A single histidine, set in a loop between two prolines, marks the binding site on the target, an ABC transporter permease from Chryseobacterium (the sequence may cover just one domain). All structures here are predictions, and computation rather than measurement decides whether a mutation strengthens binding, weakens it or leaves it unchanged.

Target sequence: MELKEDNLINIHHFLPHRAPMLMADYILELTPDKVVTSFDIKSDNIFVHNNHFVEAGLIEHSAQTSSSILGQSFFKGPDVETKVIGFITNIKKIEIFDLPEVGDTIISKATLISQYENICQIFCETFMGEKLLIRTEISLFIQEIE

Starting minibinder, 78 residues: NREEKLEKLEKKIEEALKKFLKKNKSKKKIIEELKEYAEELAEEVDDEDISIEIYEANGILAIFIFLINIPKFAMHVF

Backbone model:
Amino acid sequence: MELKEDNLINIHHFLPHRAPMLMADYILELTPDKVVTSFDIKSDNIFVHNNHFVEAGLIEHSAQTSSSILGQSFFKGPDVETKVIGFITNIKKIEIFDLPEVGDTIISKATLISQYENICQIFCETFMGEKLLIRTEISLFIQEIE
Amino acid sequence: NREEKLEKLEKKIEEALKKFLKKNKSKKKIIEELKEYAEELAEEVDDEDISIEIYEANGILAIFIFLINIPKFAMHVF
């Protein structure tokens, strides 16, 4: 599925996150193994301090972007596929190069590297224009919890 | 040494999650117990350069471990 810039999909259809913890706005591209998202940094965001979206915010944004690769199967709409009731992410490879400011728009690209059983490895990079802000490798564990 | 302290903290959080997943079938209870454990762990850290930050809202839990304000580990449950 290819999404053009003028056909933006709100990411809340692919994730359980809501305000104040939702840290991504739109899905720009989505395939079975790739997602591209956008997010506008606003002054009232809980991770904004001194006009900057801090490291914890970038990590949260990265985790949400990465999780949405699988979210289409588990969280889409009035969910007919409610078999997965918990996502657990562990993030141990984190490289942060710069922080965006209020008013900036960030674009993230996440790619499924590998999958074995219920564990996925995902590589995510976030950009402001051509500037790389953060690079992560994310382990996503899918847990059936009722 | 700080790298060993970080690995120990990460392992403690991961092991606590495994324990709570076996003990509970409710996401709400798992998040509550893990949050309480992470808060207790954060109070026990005796290195001024290591901190644990915990965020919880609307059924989402995020735990971060920082070394000198640089994030080294994160866990999310949602």

The binder's third strand pairs with the target backbone at Phe87, Thr89 and Ile91, while its other strands and two helices meet the surrounding surface. Each trial mutates the best binder so far, called the template, and is compared with it.

## Trial 1: A57G and I70R

With A57G in the first strand and I70R in the third, predicted binding is stronger. Glycine gives up the alanine's contact with target Pro20, and neither isoleucine nor arginine at position 70 holds a steady contact. Binder His76 gains a backbone hydrogen bond to target Thr89, which may help, though neither mutation can be credited alone. Both are carried forward in the new template.

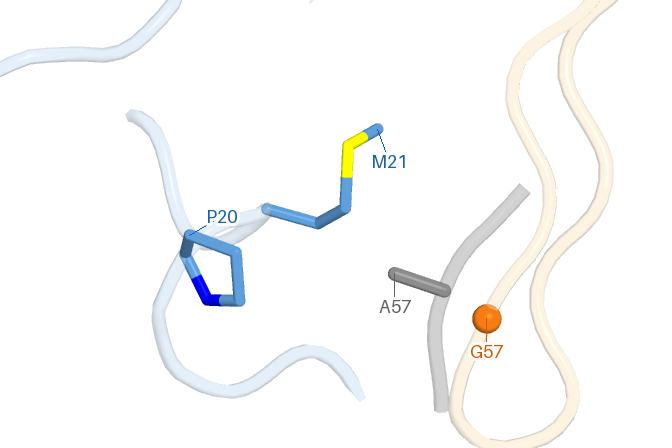
A57G is shown with the old side chain in gray, the new residue in orange, and target Pro20 and Met21 in blue. Only one of the repeated predictions is pictured each time, with dashes for its possible hydrogen bonds; the description keeps to bonds found in a majority of the models.

## Trial 2: F73P and A74V

F73P and A74V, neighbors in the third strand, send computed binding far down. Proline trades the ring's contacts with target Asn90 and Lys92 for Ile59, Ile91 and Ile94, while valine loses the alanine's backbone pairing with target Ile91. Binder Glu14 also loses its salt bridge to target Lys92. Proline lacks an amide hydrogen and may distort the strand, but its effect is not isolated.

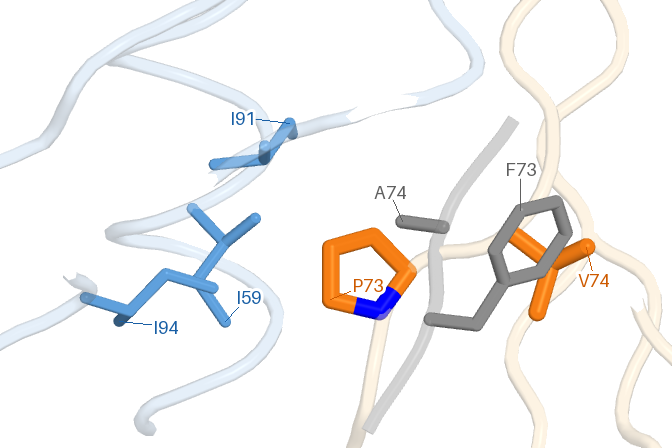
F73P and A74V appear beside target Ile59, Ile91 and Ile94, with the old binder laid onto the new pose.

## Trial 3: L21I

L21I, in the first helix, leaves predicted binding about the same, and the template is kept. Isoleucine still rests against target Gln143 but no longer reaches Ile88, and binder Lys27 parts from target Ile145. These two lost contacts appear to matter little.

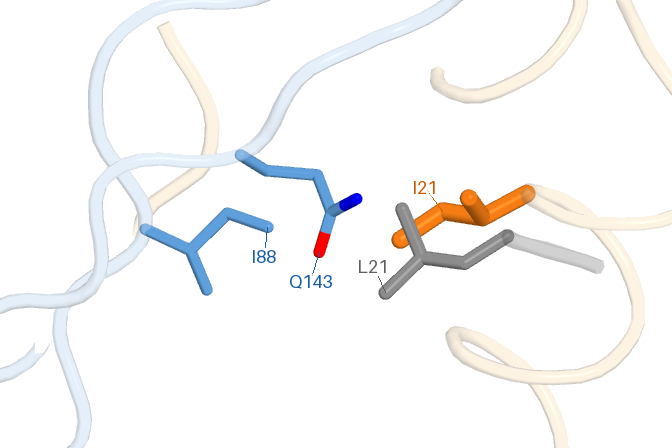
L21I is shown with target Ile88 and Gln143.

## Trial 4: A74L

A74L enlarges a third-strand side chain, and computed binding goes down. Leucine touches target Ile59 as well as Ile91, but the backbone hydrogen bond to Ile91 disappears, as do the bonds from binder Glu14 to target Asn90 and Lys92. Since the valine variant also loses this backbone pairing, the strands probably need a small residue here to stay close.

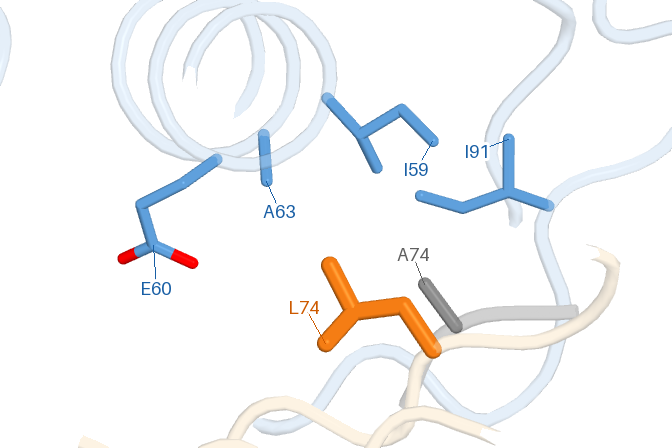
A74L is shown among target Ile59, Glu60, Ala63 and Ile91.

## Trial 5: S26D and K27E

S26D in a loop and K27E in the second helix together make predicted binding much weaker. Local contacts hardly change, with position 26 still grazing target Ile145 and position 27 still lying against it, although binder His76 loses a backbone hydrogen bond to target Thr89. Because Ile145 is flanked by target Glu144 and Glu146, repulsion of the added negative charges is a plausible cause.

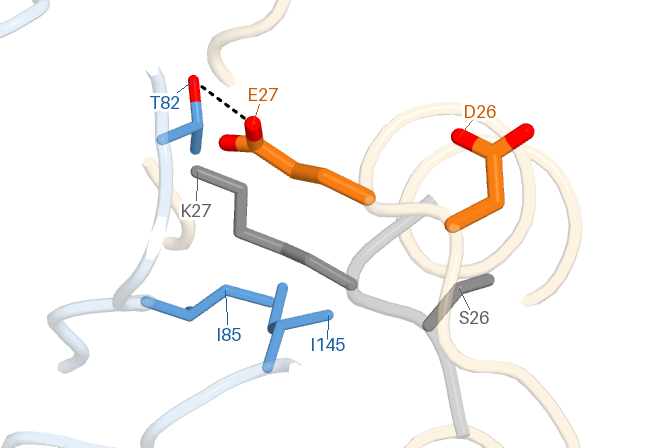
S26D and K27E appear with target Thr82, Ile85 and Ile145.

## Trial 6: E10W and H76Y

When E10W in the first helix joins H76Y in the third strand, computed binding falls steeply. In the template, Glu10 only brushes target Lys92, whereas His76 hydrogen bonds to target Glu60 and Thr89 and sits against Ala63. The mutant cannot be placed reliably, so its contacts are unknown. Tyrosine may be too large for this space, but the tryptophan could also be responsible.

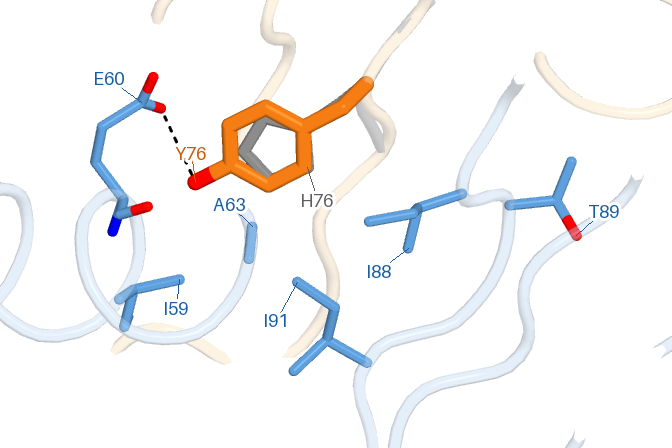
H76Y is drawn with target Ile59, Glu60, Ala63, Ile88, Thr89 and Ile91.

## Trial 7: E14T and Y55F

Combining E14T in the first helix with Y55F in the first strand gives much weaker predicted binding. The short, neutral threonine only skims target Thr89, losing the glutamate's hydrogen bond to Asn90 and salt bridge to Lys92. Phenylalanine keeps the tyrosine's contacts with target Met21 and Phe47. This points to position 14, though the missing tyrosine hydroxyl may also carry a cost.

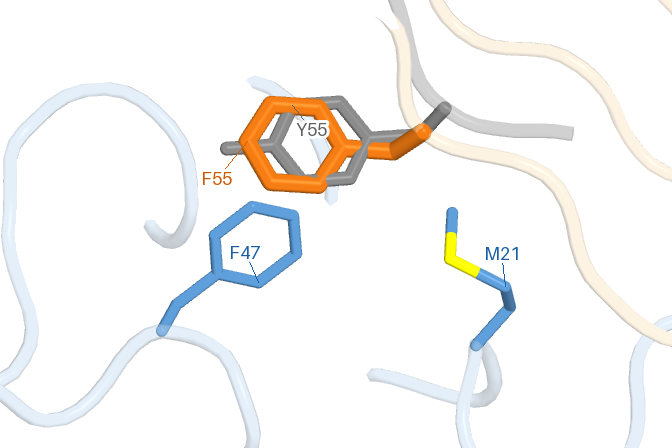
Y55F is shown beside target Met21 and Phe47.

## Trial 8: K27W and N58L

With K27W in the second helix and N58L in a loop, computed binding goes down. Tryptophan keeps the contact with target Ile145 and adds Gly86 and Ile88. Leucine, like the asparagine before it, meets the target loop around Ala19 only lightly. Binder His76 loses a hydrogen bond to target Thr89, but the contacts do not clearly explain why the added nonpolar surface fails to pay off.

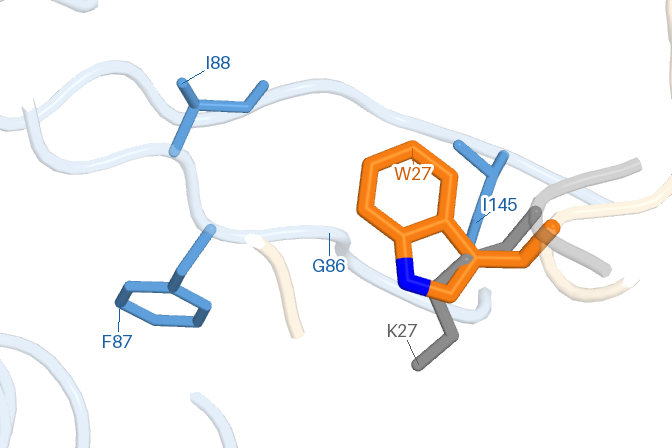
K27W appears with target Gly86, Phe87, Ile88 and Ile145.

## Trial 9: M75I

M75I, in the third strand, weakens predicted binding. Methionine lies at the edge of contact with target Thr89 and Asn90, whereas isoleucine settles against Thr89. Next door, binder His76 loses a backbone hydrogen bond to that threonine, suggesting that a side chain branched near the backbone disturbs the strand pairing.

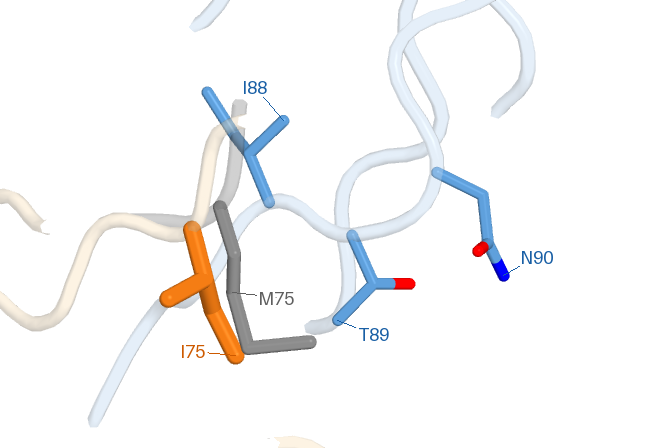
M75I is drawn with target Ile88, Thr89 and Asn90.

## Trial 10: Y55M and F73I

Y55M and F73I remove aromatic rings from the first and third strands, and computed binding drops sharply. Methionine retains target Met21 and Phe47 and adds Ile46. Isoleucine, however, leaves target Asn90 and Lys92 and scarcely reaches Thr89, while binder Glu14 loses its bonds to the same pair. A new salt bridge from binder Arg70 to target Glu55 does not compensate. The Phe73 ring may support the Glu14 interactions, though either mutation could contribute.

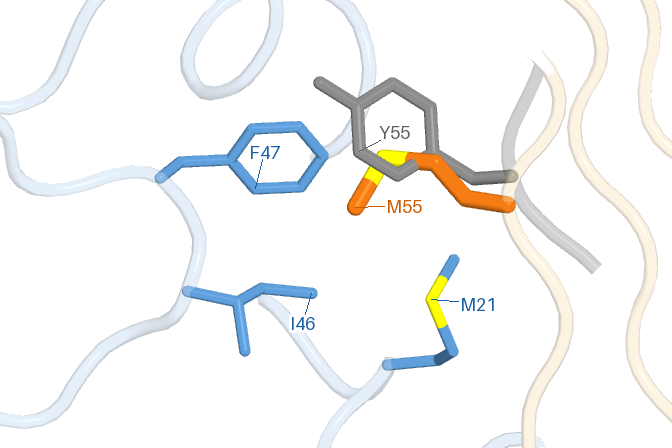
Y55M is shown with target Met21, Ile46 and Phe47.

## Trial 11: Y55R

Y55R, alone in the first strand, makes predicted binding much weaker. Arginine stays against target Phe47 but loses Met21. Elsewhere, binder Lys27 leaves target Ile145, and binder His76 gives up a backbone hydrogen bond to target Thr89. A flexible, charged side chain probably covers this nonpolar patch less well than a flat ring.

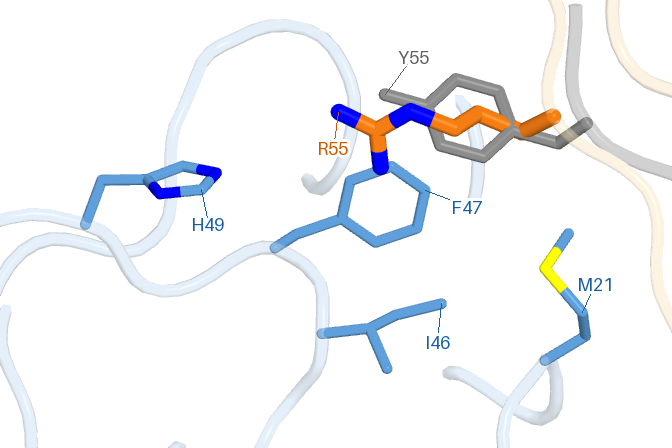
Y55R appears beside target Met21, Ile46, Phe47 and His49.

## Trial 12: E14Y and A62V

After E14Y in the first helix and A62V in the second strand, computed binding is far lower. Tyrosine leans on target Thr89 instead of bonding to Asn90 and Lys92. Position 62 remains marginal, with valine adding a faint touch on target Met21 to that on Glu60. As with E14T, the lost charge pair is a likely cause, but again a second mutation is present.

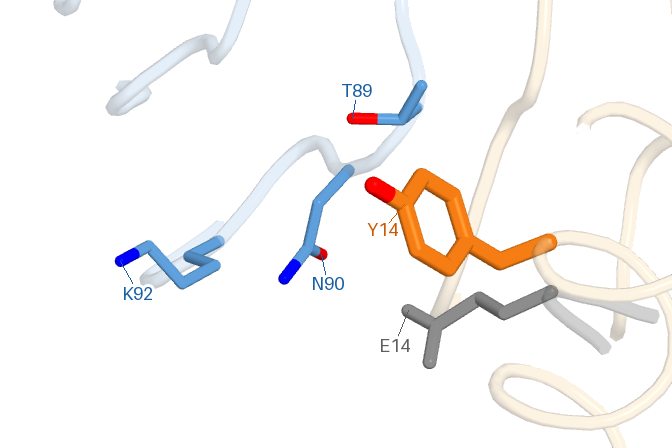
E14Y is drawn with target Thr89, Asn90 and Lys92.

## Trial 13: F73I and F78Q

F73I and F78Q, both in the third strand, yield much weaker predicted binding. Isoleucine again abandons target Asn90 and Lys92, and the salt bridge from binder Glu14 breaks. Glutamine hydrogen bonds to target His17 and Ser67 but loses the ring's packing against Pro16 and Phe87, and its backbone pairs with Gly86 instead of Phe87. The new polar bonds apparently cannot offset these combined losses.

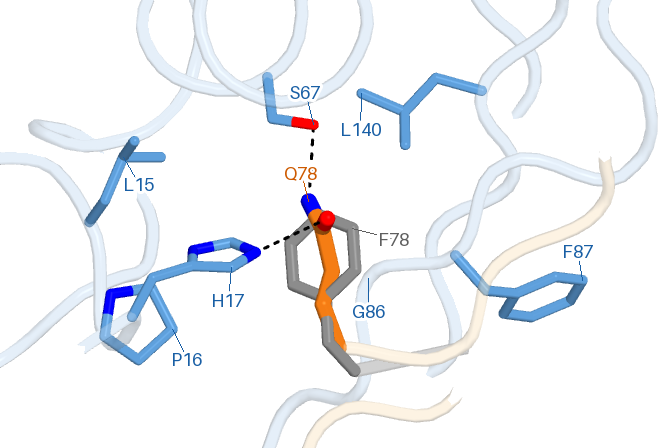
F78Q is shown among target residues including Pro16, His17, Ser67, Gly86 and Phe87.

## Trial 14: F78Y

F78Y adds a hydroxyl to the binder's C-terminal residue, and computed binding goes down. The ring still meets target Pro16, His17 and Ser67 and gains a hydrogen bond to Ser67, but backbone pairing moves from target Phe87 to Gly86. Binder Leu21, Lys27 and Phe73 also shed contacts. Glutamine shows the same backbone shift, so a polar group here may pull the strand end out of register.

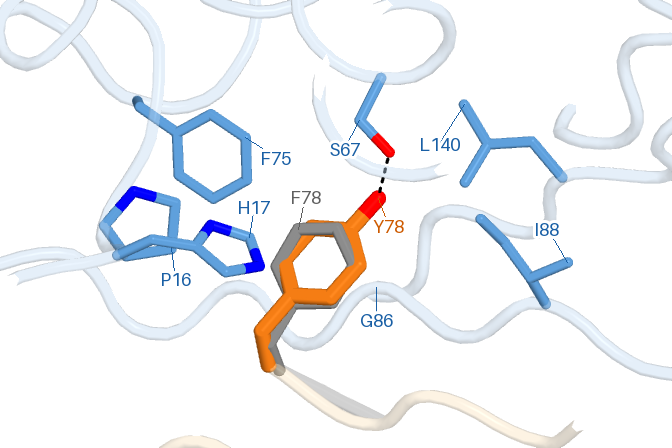
F78Y appears with target residues including Pro16, His17, Ser67, Phe75 and Gly86.

## Trial 15: H76S

H76S shrinks a third-strand side chain, and predicted binding is much stronger. Serine keeps the backbone hydrogen bonds to target Thr89 while giving up the histidine's side-chain contacts with Glu60, Ala63 and Thr89. Binder Ile60 gains contact with target Met21. The contacts alone do not explain so large a gain; histidine may crowd the interface or be costly to bury. H76S joins the template.

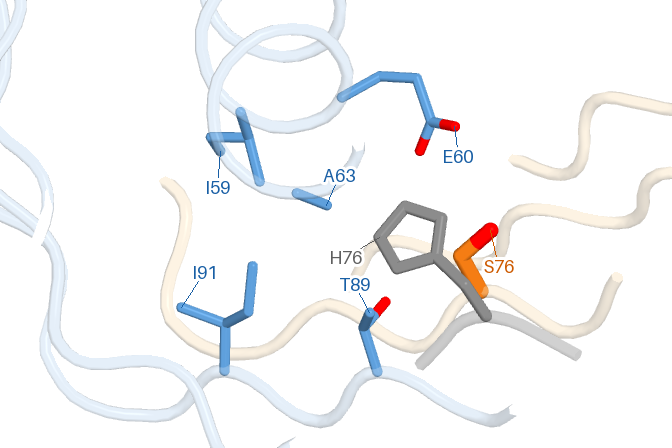
H76S is drawn with target Ile59, Glu60, Ala63, Thr89 and Ile91.

## Trial 16: P71V

With P71V, early in the third strand, computed binding goes down. Valine retains target Glu55 and Ile59 and adds a backbone hydrogen bond to Glu55, but loses the proline's contacts with Ile94 and Ile96. Binder Glu14 also separates from target Asn90 and Lys92. The compact, rigid proline ring seems to fit this cluster of isoleucines better.

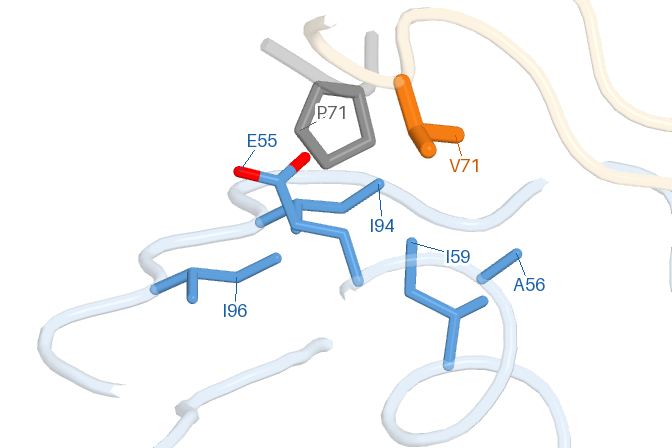
P71V is shown with target Glu55, Ala56, Ile59, Ile94 and Ile96.

## The resulting design and what the predictions favor

The best design comes from trial 15 and carries A57G, I70R and H76S. Its interface is modelled with confidence, and its predicted binding is much stronger than that of the starting design.

Final sequence: NREEKLEKLEKKIEEALKKFLKKNKSKKKIIEELKEYAEELAEEVDDEDISIEIYEGNGILAIFIFLINRPKFAMSVF

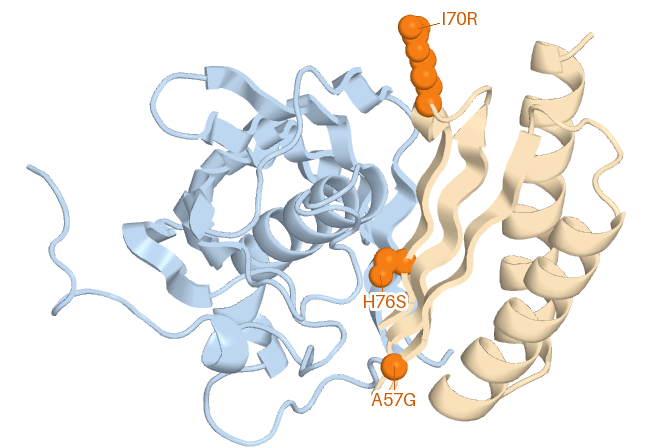
The whole final complex shows the target in pale blue, the binder in pale orange, and side chains that differ from the start as orange spheres.

The predictions favor a binder strand that pairs closely with target Phe87, Thr89 and Ile91. Along that strand they prefer small side chains, alanine at 74 and serine at 76, and methionine over isoleucine at 75. Nonpolar rings anchor both ends: binder Pro71 against target Ile59, Ile94 and Ile96, and binder Phe78 among target Pro16, His17, Ser67, Phe75 and Phe87. Binder Tyr55 covers target Met21 and Phe47, while binder Ile60 and Phe64 supply further nonpolar contacts that no mutation tests.

The predictions also favor binder Glu14 and Phe73 beside target Asn90 and Lys92, although both positions are mutated only in combinations. Every variant seen to lose the Glu14 salt bridge has weaker predicted binding, and in most of them binder Leu17 slides from target Ile88 to Phe87, suggesting a displaced first helix.

The changes to avoid, on this computed evidence, are bulk at binder positions 74 and 76, a polar tip at 78, arginine at 55, and paired acidic residues at 26 and 27. For this target, the predictions put intact strand pairing ahead of extra side-chain contacts.